The target is a probable Fe(2+)-trafficking protein from the Terrabacteria group, possibly a single domain of it. Its site combines helical surface with neighbouring loops, and the binder is a helical miniprotein of 67 residues. All structures and binding effects described here are computed, not measured.

Target sequence: MSRTVHCVKLGKDLPGLEEPPFPGALGERIYENVSAEAYELWKPHLTTIINHYGLNPADPETRRMLRQEMEAFFFGQENLEADNLSPDTVQQ

Starting binder: DNEEKEAAGFLIYVAKLMFEDFLKFILKQIREGTLGDPDTQREIRTKLRRQIRFFRNVIEFFREALQ

The two are predicted to dock like this:
């Protein structure tokens, strides 16, 4: 049966994934917070960046970078907006 | 140990997505009858070359793990 998650990427309640996409904390976070629809948006993004940059996911640094890119894709609006929302007129 | 298990799982996940993306593209061309189109054939060759490079790297990862 379908399950519903509040999709942080699309900002509404949507059908979620049936299982975490991969093991680990990030996979579980995606399972709990990302809809199947938003997950479909990520797939072409991932294949594009791997192909464009010739990334080798067997390399540990590359896997770290890919996990960071995935976090930015699904959740990074929060981080980027916090940076942009910081008062740029506030004295340091 | 735990990092190695997560690394292997993530690598398999990426490999699955890359191959699914390629297969979806091919299936689309079959459904649309565009496999014979020269621009489509060029794109297929480009995607295939990228797939081969990617799977070579995945195979090397597991080959090293089995040593």

The target's helices contribute residues between Tyr39 and Asn51 and between Arg63 and Met70, while its loops contribute Pro21 to Gly24 and Leu55 to Ala58. Every swap is in the binder, and each candidate is made from, and compared with, the best design so far.

## Candidate 1

With L11V, predicted affinity is much higher. Leu11, in the binder's first helix, touches target Pro57 and Ala58. The shorter valine retains only Pro57, and binder Ala7 draws away from target Arg63. Lost contacts do not explain a gain, but a compact side chain may fit better against this loop. L11V is carried forward.

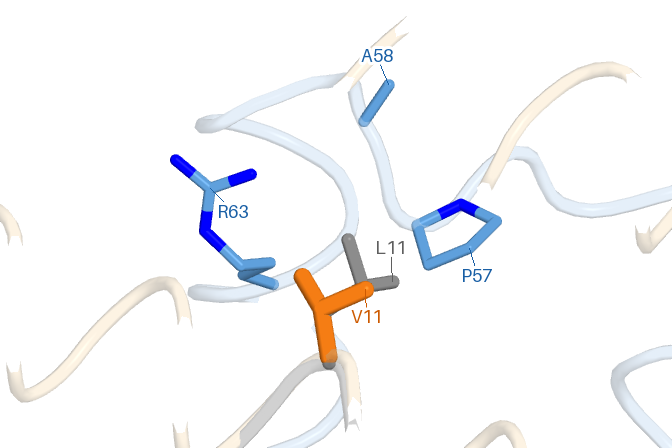
L11V beside target Pro57, Ala58 and Arg63, with the old side chain gray, the new one orange and target residues blue. Only one of the repeated predictions is pictured each time, with dashes for its possible hydrogen bonds; the description keeps to bonds found in a majority of the models.

## Candidate 2

V11Y is expected to reduce affinity sharply. Valine rests against target Pro57, whereas tyrosine cannot be placed reliably in the model. Together with the leucine result, this suggests that there is little room here. Val11 stays.

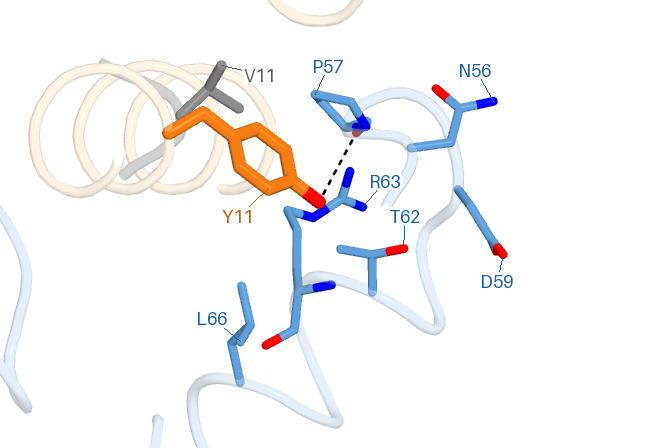
V11Y with target Asn56, Pro57, Arg63 and Leu66.

## Candidate 3

N57Q ranks lower and is dropped. From the binder's second helix, both asparagine and the longer glutamine touch target Asn56, so the contacts do not explain the difference.

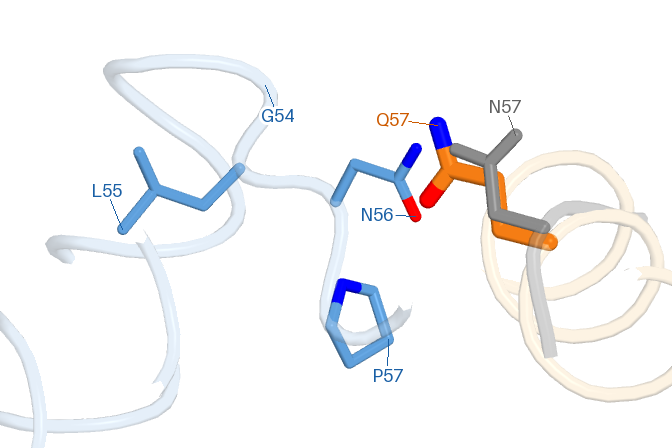
N57Q near target Leu55, Asn56 and Pro57.

## Candidate 4

D21E is predicted to diminish binding. Binder Asp21, in the first helix, meets target Thr47, and glutamate reaches Lys43 and Pro44 as well. The wider reach brings no benefit in this design, for no evident reason, and Asp21 is retained.

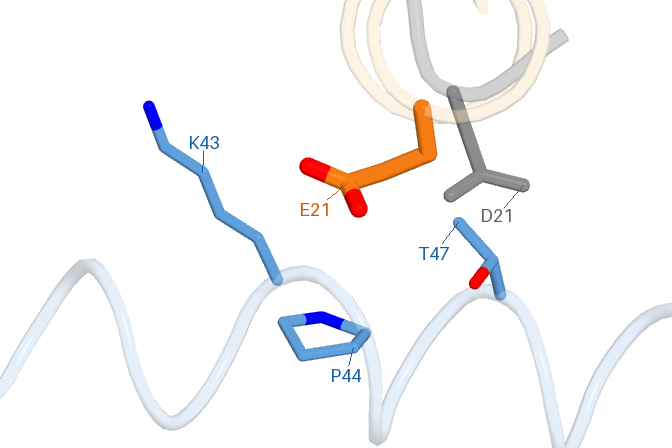
D21E with target Lys43, Pro44 and Thr47.

## Candidate 5

The modelled interface deteriorates with M18Q+D21E. Binder Met18 lies against target Thr47 and Ile50; glutamine keeps Ile50, loses Thr47 and hydrogen-bonds to Asn51. Glu21 touches only Thr47, as aspartate does. Because D21E alone also ranks lower, the loss cannot be assigned to glutamine. Neither swap is kept.

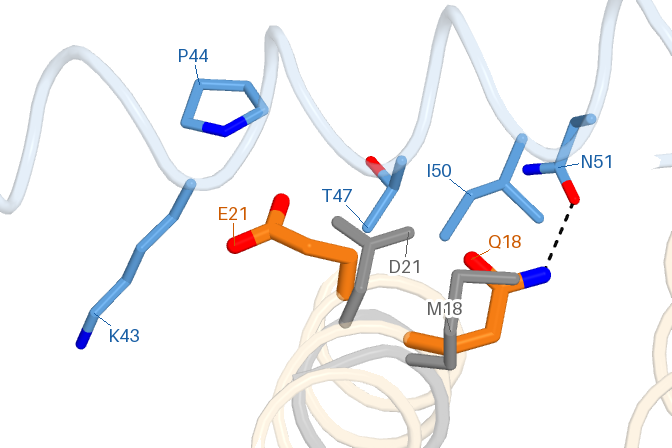
M18Q+D21E with target Thr47, Ile50 and Asn51.

## Candidate 6

V14I+F61V ranks far lower and is discarded. Binder Val14 only grazes target Ile50, while isoleucine reaches Leu46 and Pro57. On the second helix, Phe61 touches target Ala58, but valine makes no lasting contact. Binder Val11 loses Pro57, although Arg50 and Asn57 gain hydrogen bonds to target Asn51 and Asn56, respectively. Crowding at position 14 or removal of the aromatic ring could be responsible.

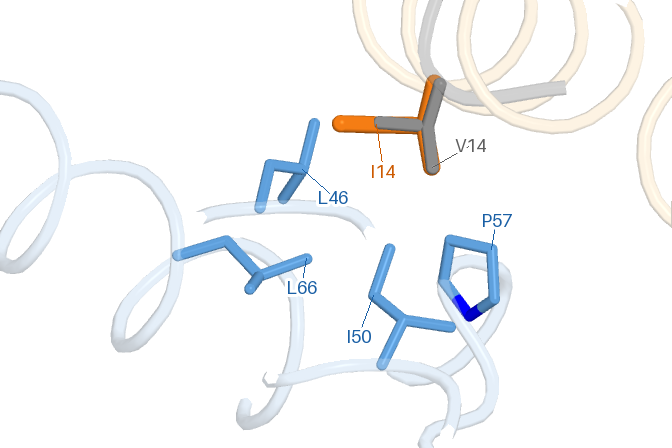
V14I among target Leu46, Ile50, Pro57 and Leu66.

## Candidate 7

Predicted affinity is much lower for E6L+F10M. Binder Glu6 contacts target Pro23 and Gly24, and leucine keeps only Pro23. Phe10 sits among target Phe22, Arg63, Leu66 and Arg67; methionine gives up the last two and reaches Met70. Binder Val14 gains target Ile50 and Pro57. A flat ring may fill this pocket better than a flexible chain, though the swaps are not separated. Both are dropped.

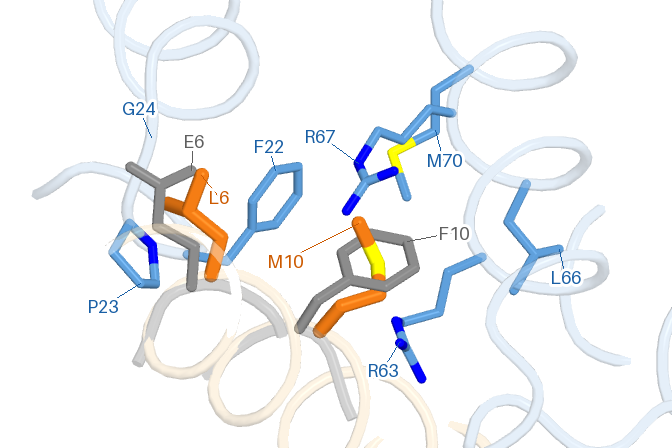
E6L+F10M with target Phe22, Pro23, Gly24, Arg63, Leu66, Arg67 and Met70.

## Candidate 8

A7D+Y13E is expected to enhance affinity. Binder Ala7 scarcely reaches target Arg63 and Arg67, whereas aspartate forms salt bridges with both. Glu13 preserves tyrosine's contacts with target Pro21 and Phe22 and its hydrogen bond to Tyr39, but loses the Trp42 hydrogen bond and the packing against Tyr39 and Met70. Binder Val14 now meets target Leu46, and binder Glu20 pairs with target Lys43. Charge complementarity is a plausible cause, though neither swap is tested alone. Both are carried forward.

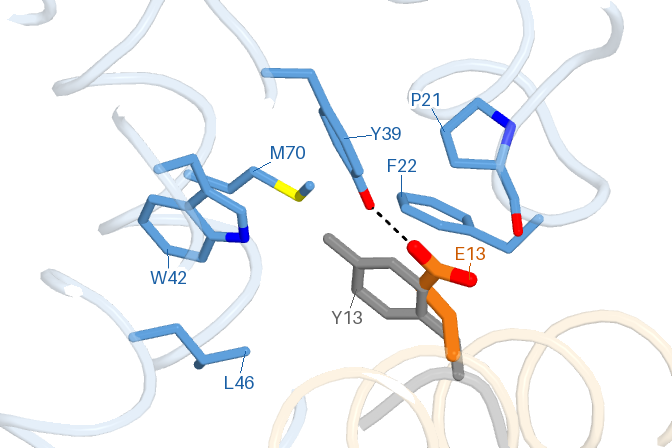
Y13E with target Pro21, Phe22, Tyr39, Trp42 and Met70.

## Candidate 9

E6D+L17A ranks lower and is not kept. Shortening binder Glu6 shifts its contact from target Gly24 to Pro23. Leu17, midway along the first helix, touches target Lys43 and Leu46, while alanine reaches only Lys43. Binder Val11 and Glu13 gain contacts with target Arg63 and Tyr39, respectively. Lost hydrophobic packing against Leu46 may contribute to the decline.

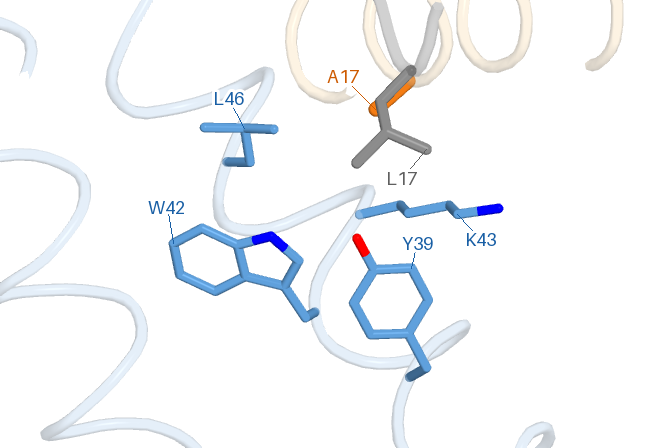
L17A beside target Tyr39, Lys43 and Leu46.

## Candidate 10

L17Q+R50F is predicted to diminish binding. Binder Gln17 keeps leucine's contacts with target Lys43 and Leu46 and adds a hydrogen bond to Tyr39. Phe50, on the second helix, touches target Asn51 as arginine does, and binder Asp21 gains a hydrogen bond to target Thr47. Burying a polar amide beside Leu46 may cost more than these bonds return, but R50F could also matter. Both are dropped.

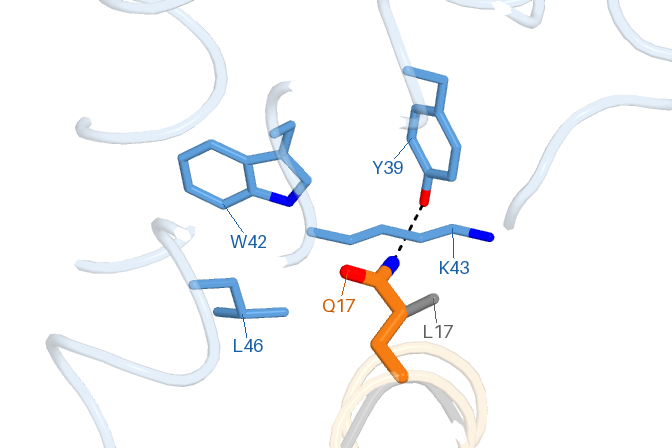
L17Q with target Tyr39, Lys43 and Leu46.

## Candidate 11

With M18R+D37S, the modelled interface deteriorates markedly. Like glutamine earlier, binder Arg18 keeps target Ile50, loses Thr47 and hydrogen-bonds to Asn51. Binder Asp21 trades packing for a hydrogen bond with Thr47, and Val11 gains target Arg63. Loop position 37 has no persistent target contact with either side chain. A charge against hydrophobic Ile50 is the likelier problem, although an indirect loop effect is possible. Neither swap is retained.

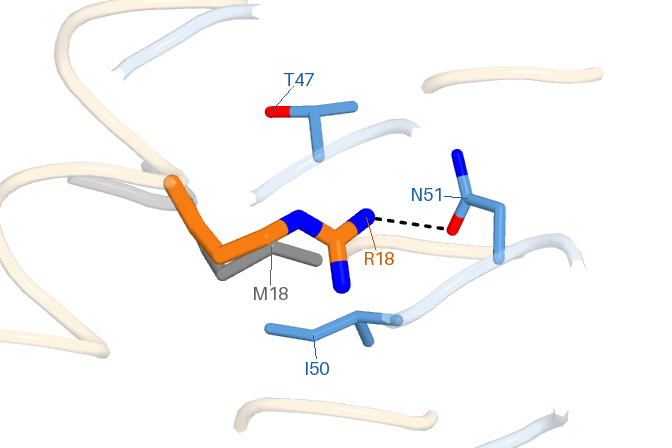
M18R with target Thr47, Ile50 and Asn51.

## Candidate 12

Predicted affinity is higher with L17I+D21E. Binder Ile17 holds the same target partners as leucine, Lys43 and Leu46. Glu21 again extends from target Thr47 to Lys43 and Pro44, despite approaching the similarly charged Glu40. D21E alone ranks lower in an earlier design, so the gain may come from isoleucine's branched shape, the combination, or the changed background. Both swaps are carried forward.

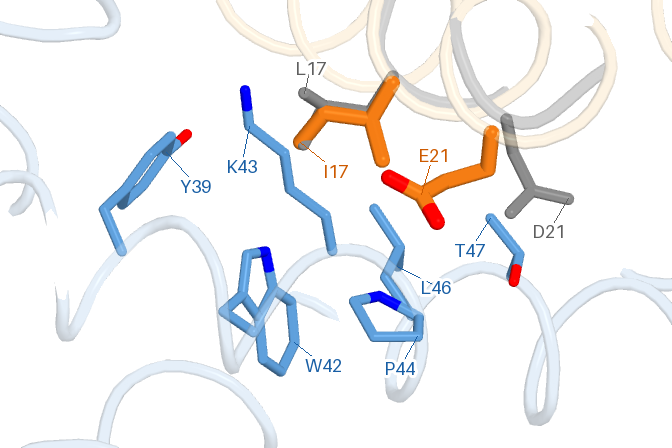
L17I+D21E with target Lys43, Pro44, Leu46 and Thr47.

## Candidate 13

R50Y leaves predicted affinity about unchanged. Tyrosine touches target Asn51 just as arginine does. Binder Arg53 gains a hydrogen bond to the Asn51 backbone, and Val11 regains target Pro57, without net benefit. The positive charge at position 50 appears dispensable, but Arg50 stays.

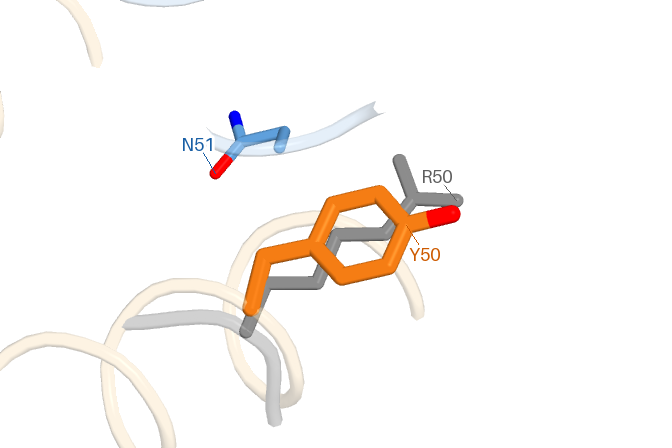
R50Y next to target Asn51.

## Candidate 14

E21N is expected to reduce affinity. Binder Glu21 lies across target Lys43, Pro44 and Thr47. Asparagine hydrogen-bonds to Thr47 and the Lys43 backbone, but loses Pro44 and the negative charge near Lys43. In this background the longer acid seems to fit better, and it is retained.

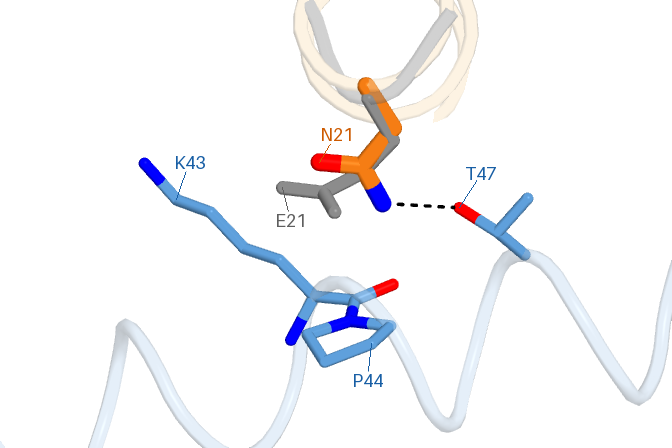
E21N with target Lys43, Pro44 and Thr47.

## Candidate 15

E3K ranks about the same and is not adopted. Near the binder's N terminus, neither side chain engages the target consistently, which probably explains why reversing the charge matters little.

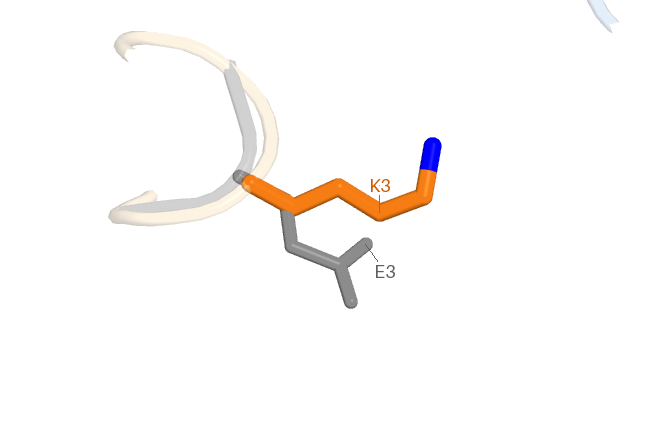
E3K, with no target residue close enough to be drawn.

## Candidate 16

The modelled interface deteriorates with E13L+E20M. Binder Leu13 still touches target Pro21 and Phe22 but cannot hydrogen-bond to Tyr39. Met20 disengages from the target, removing the Lys43 salt bridge along with a like-charge approach to Glu40. Binder Glu21 loses target Pro44, while Glu6 gains a backbone hydrogen bond with target Arg67. Either lost polar interaction could account for the result, and both swaps are dropped.

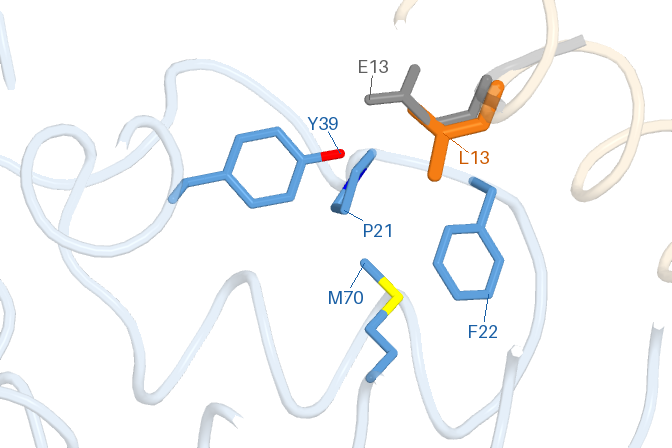
E13L with target Pro21, Phe22 and Tyr39.

## The resulting design

Candidate 12 is the best overall, carrying A7D+L11V+Y13E+L17I+D21E. It ranks far higher than the starting binder, and its interface is predicted with confidence.

Final binder: DNEEKEDAGFVIEVAKIMFEEFLKFILKQIREGTLGDPDTQREIRTKLRRQIRFFRNVIEFFREALQ

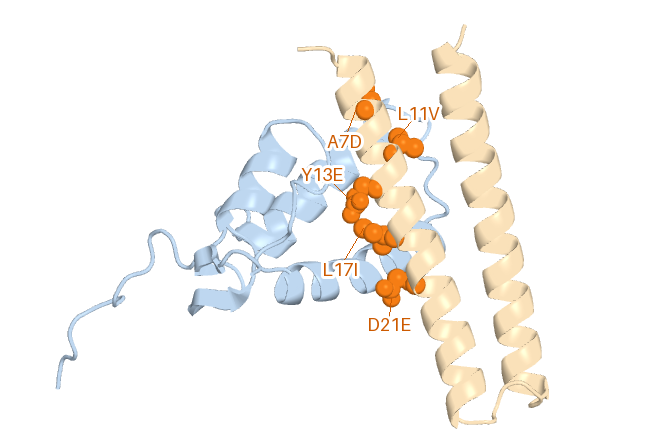
The final complex, with the target pale blue, the binder pale orange and side chains that differ from the start shown as orange spheres.

The predictions favor a first helix with closely fitted hydrophobic residues: Phe10 among target Phe22, Leu66 and the neighbouring arginines, Val14 and Ile17 against target Leu46, and Met18 across target Thr47 and Ile50. The clearest single-swap preference is for a compact valine at binder position 11, near the target's Pro57 loop.

Around these, the favored design places acids: Asp7 between target Arg63 and Arg67, Glu13 hydrogen-bonded to target Tyr39, and Glu20 and Glu21 beside target Lys43, with the benefit of Glu21 depending on context. Binder Lys24 pairs with target Glu40. On the second helix, Phe54, Asn57 and Phe61 cover the target's Asn56 to Ala58 loop, while positions 3 and 50 tolerate at least some change.

The predictions argue against bulk at binder position 11, glutamine at 57 and asparagine at 21. Less certainly, because the swaps come in pairs, they disfavor removing the rings at 10 and 61, enlarging 14, shrinking 17, putting polar groups at 17 or 18, and making 13 and 20 hydrophobic. Extra hydrogen bonds alone are a poor guide to predicted affinity on this surface.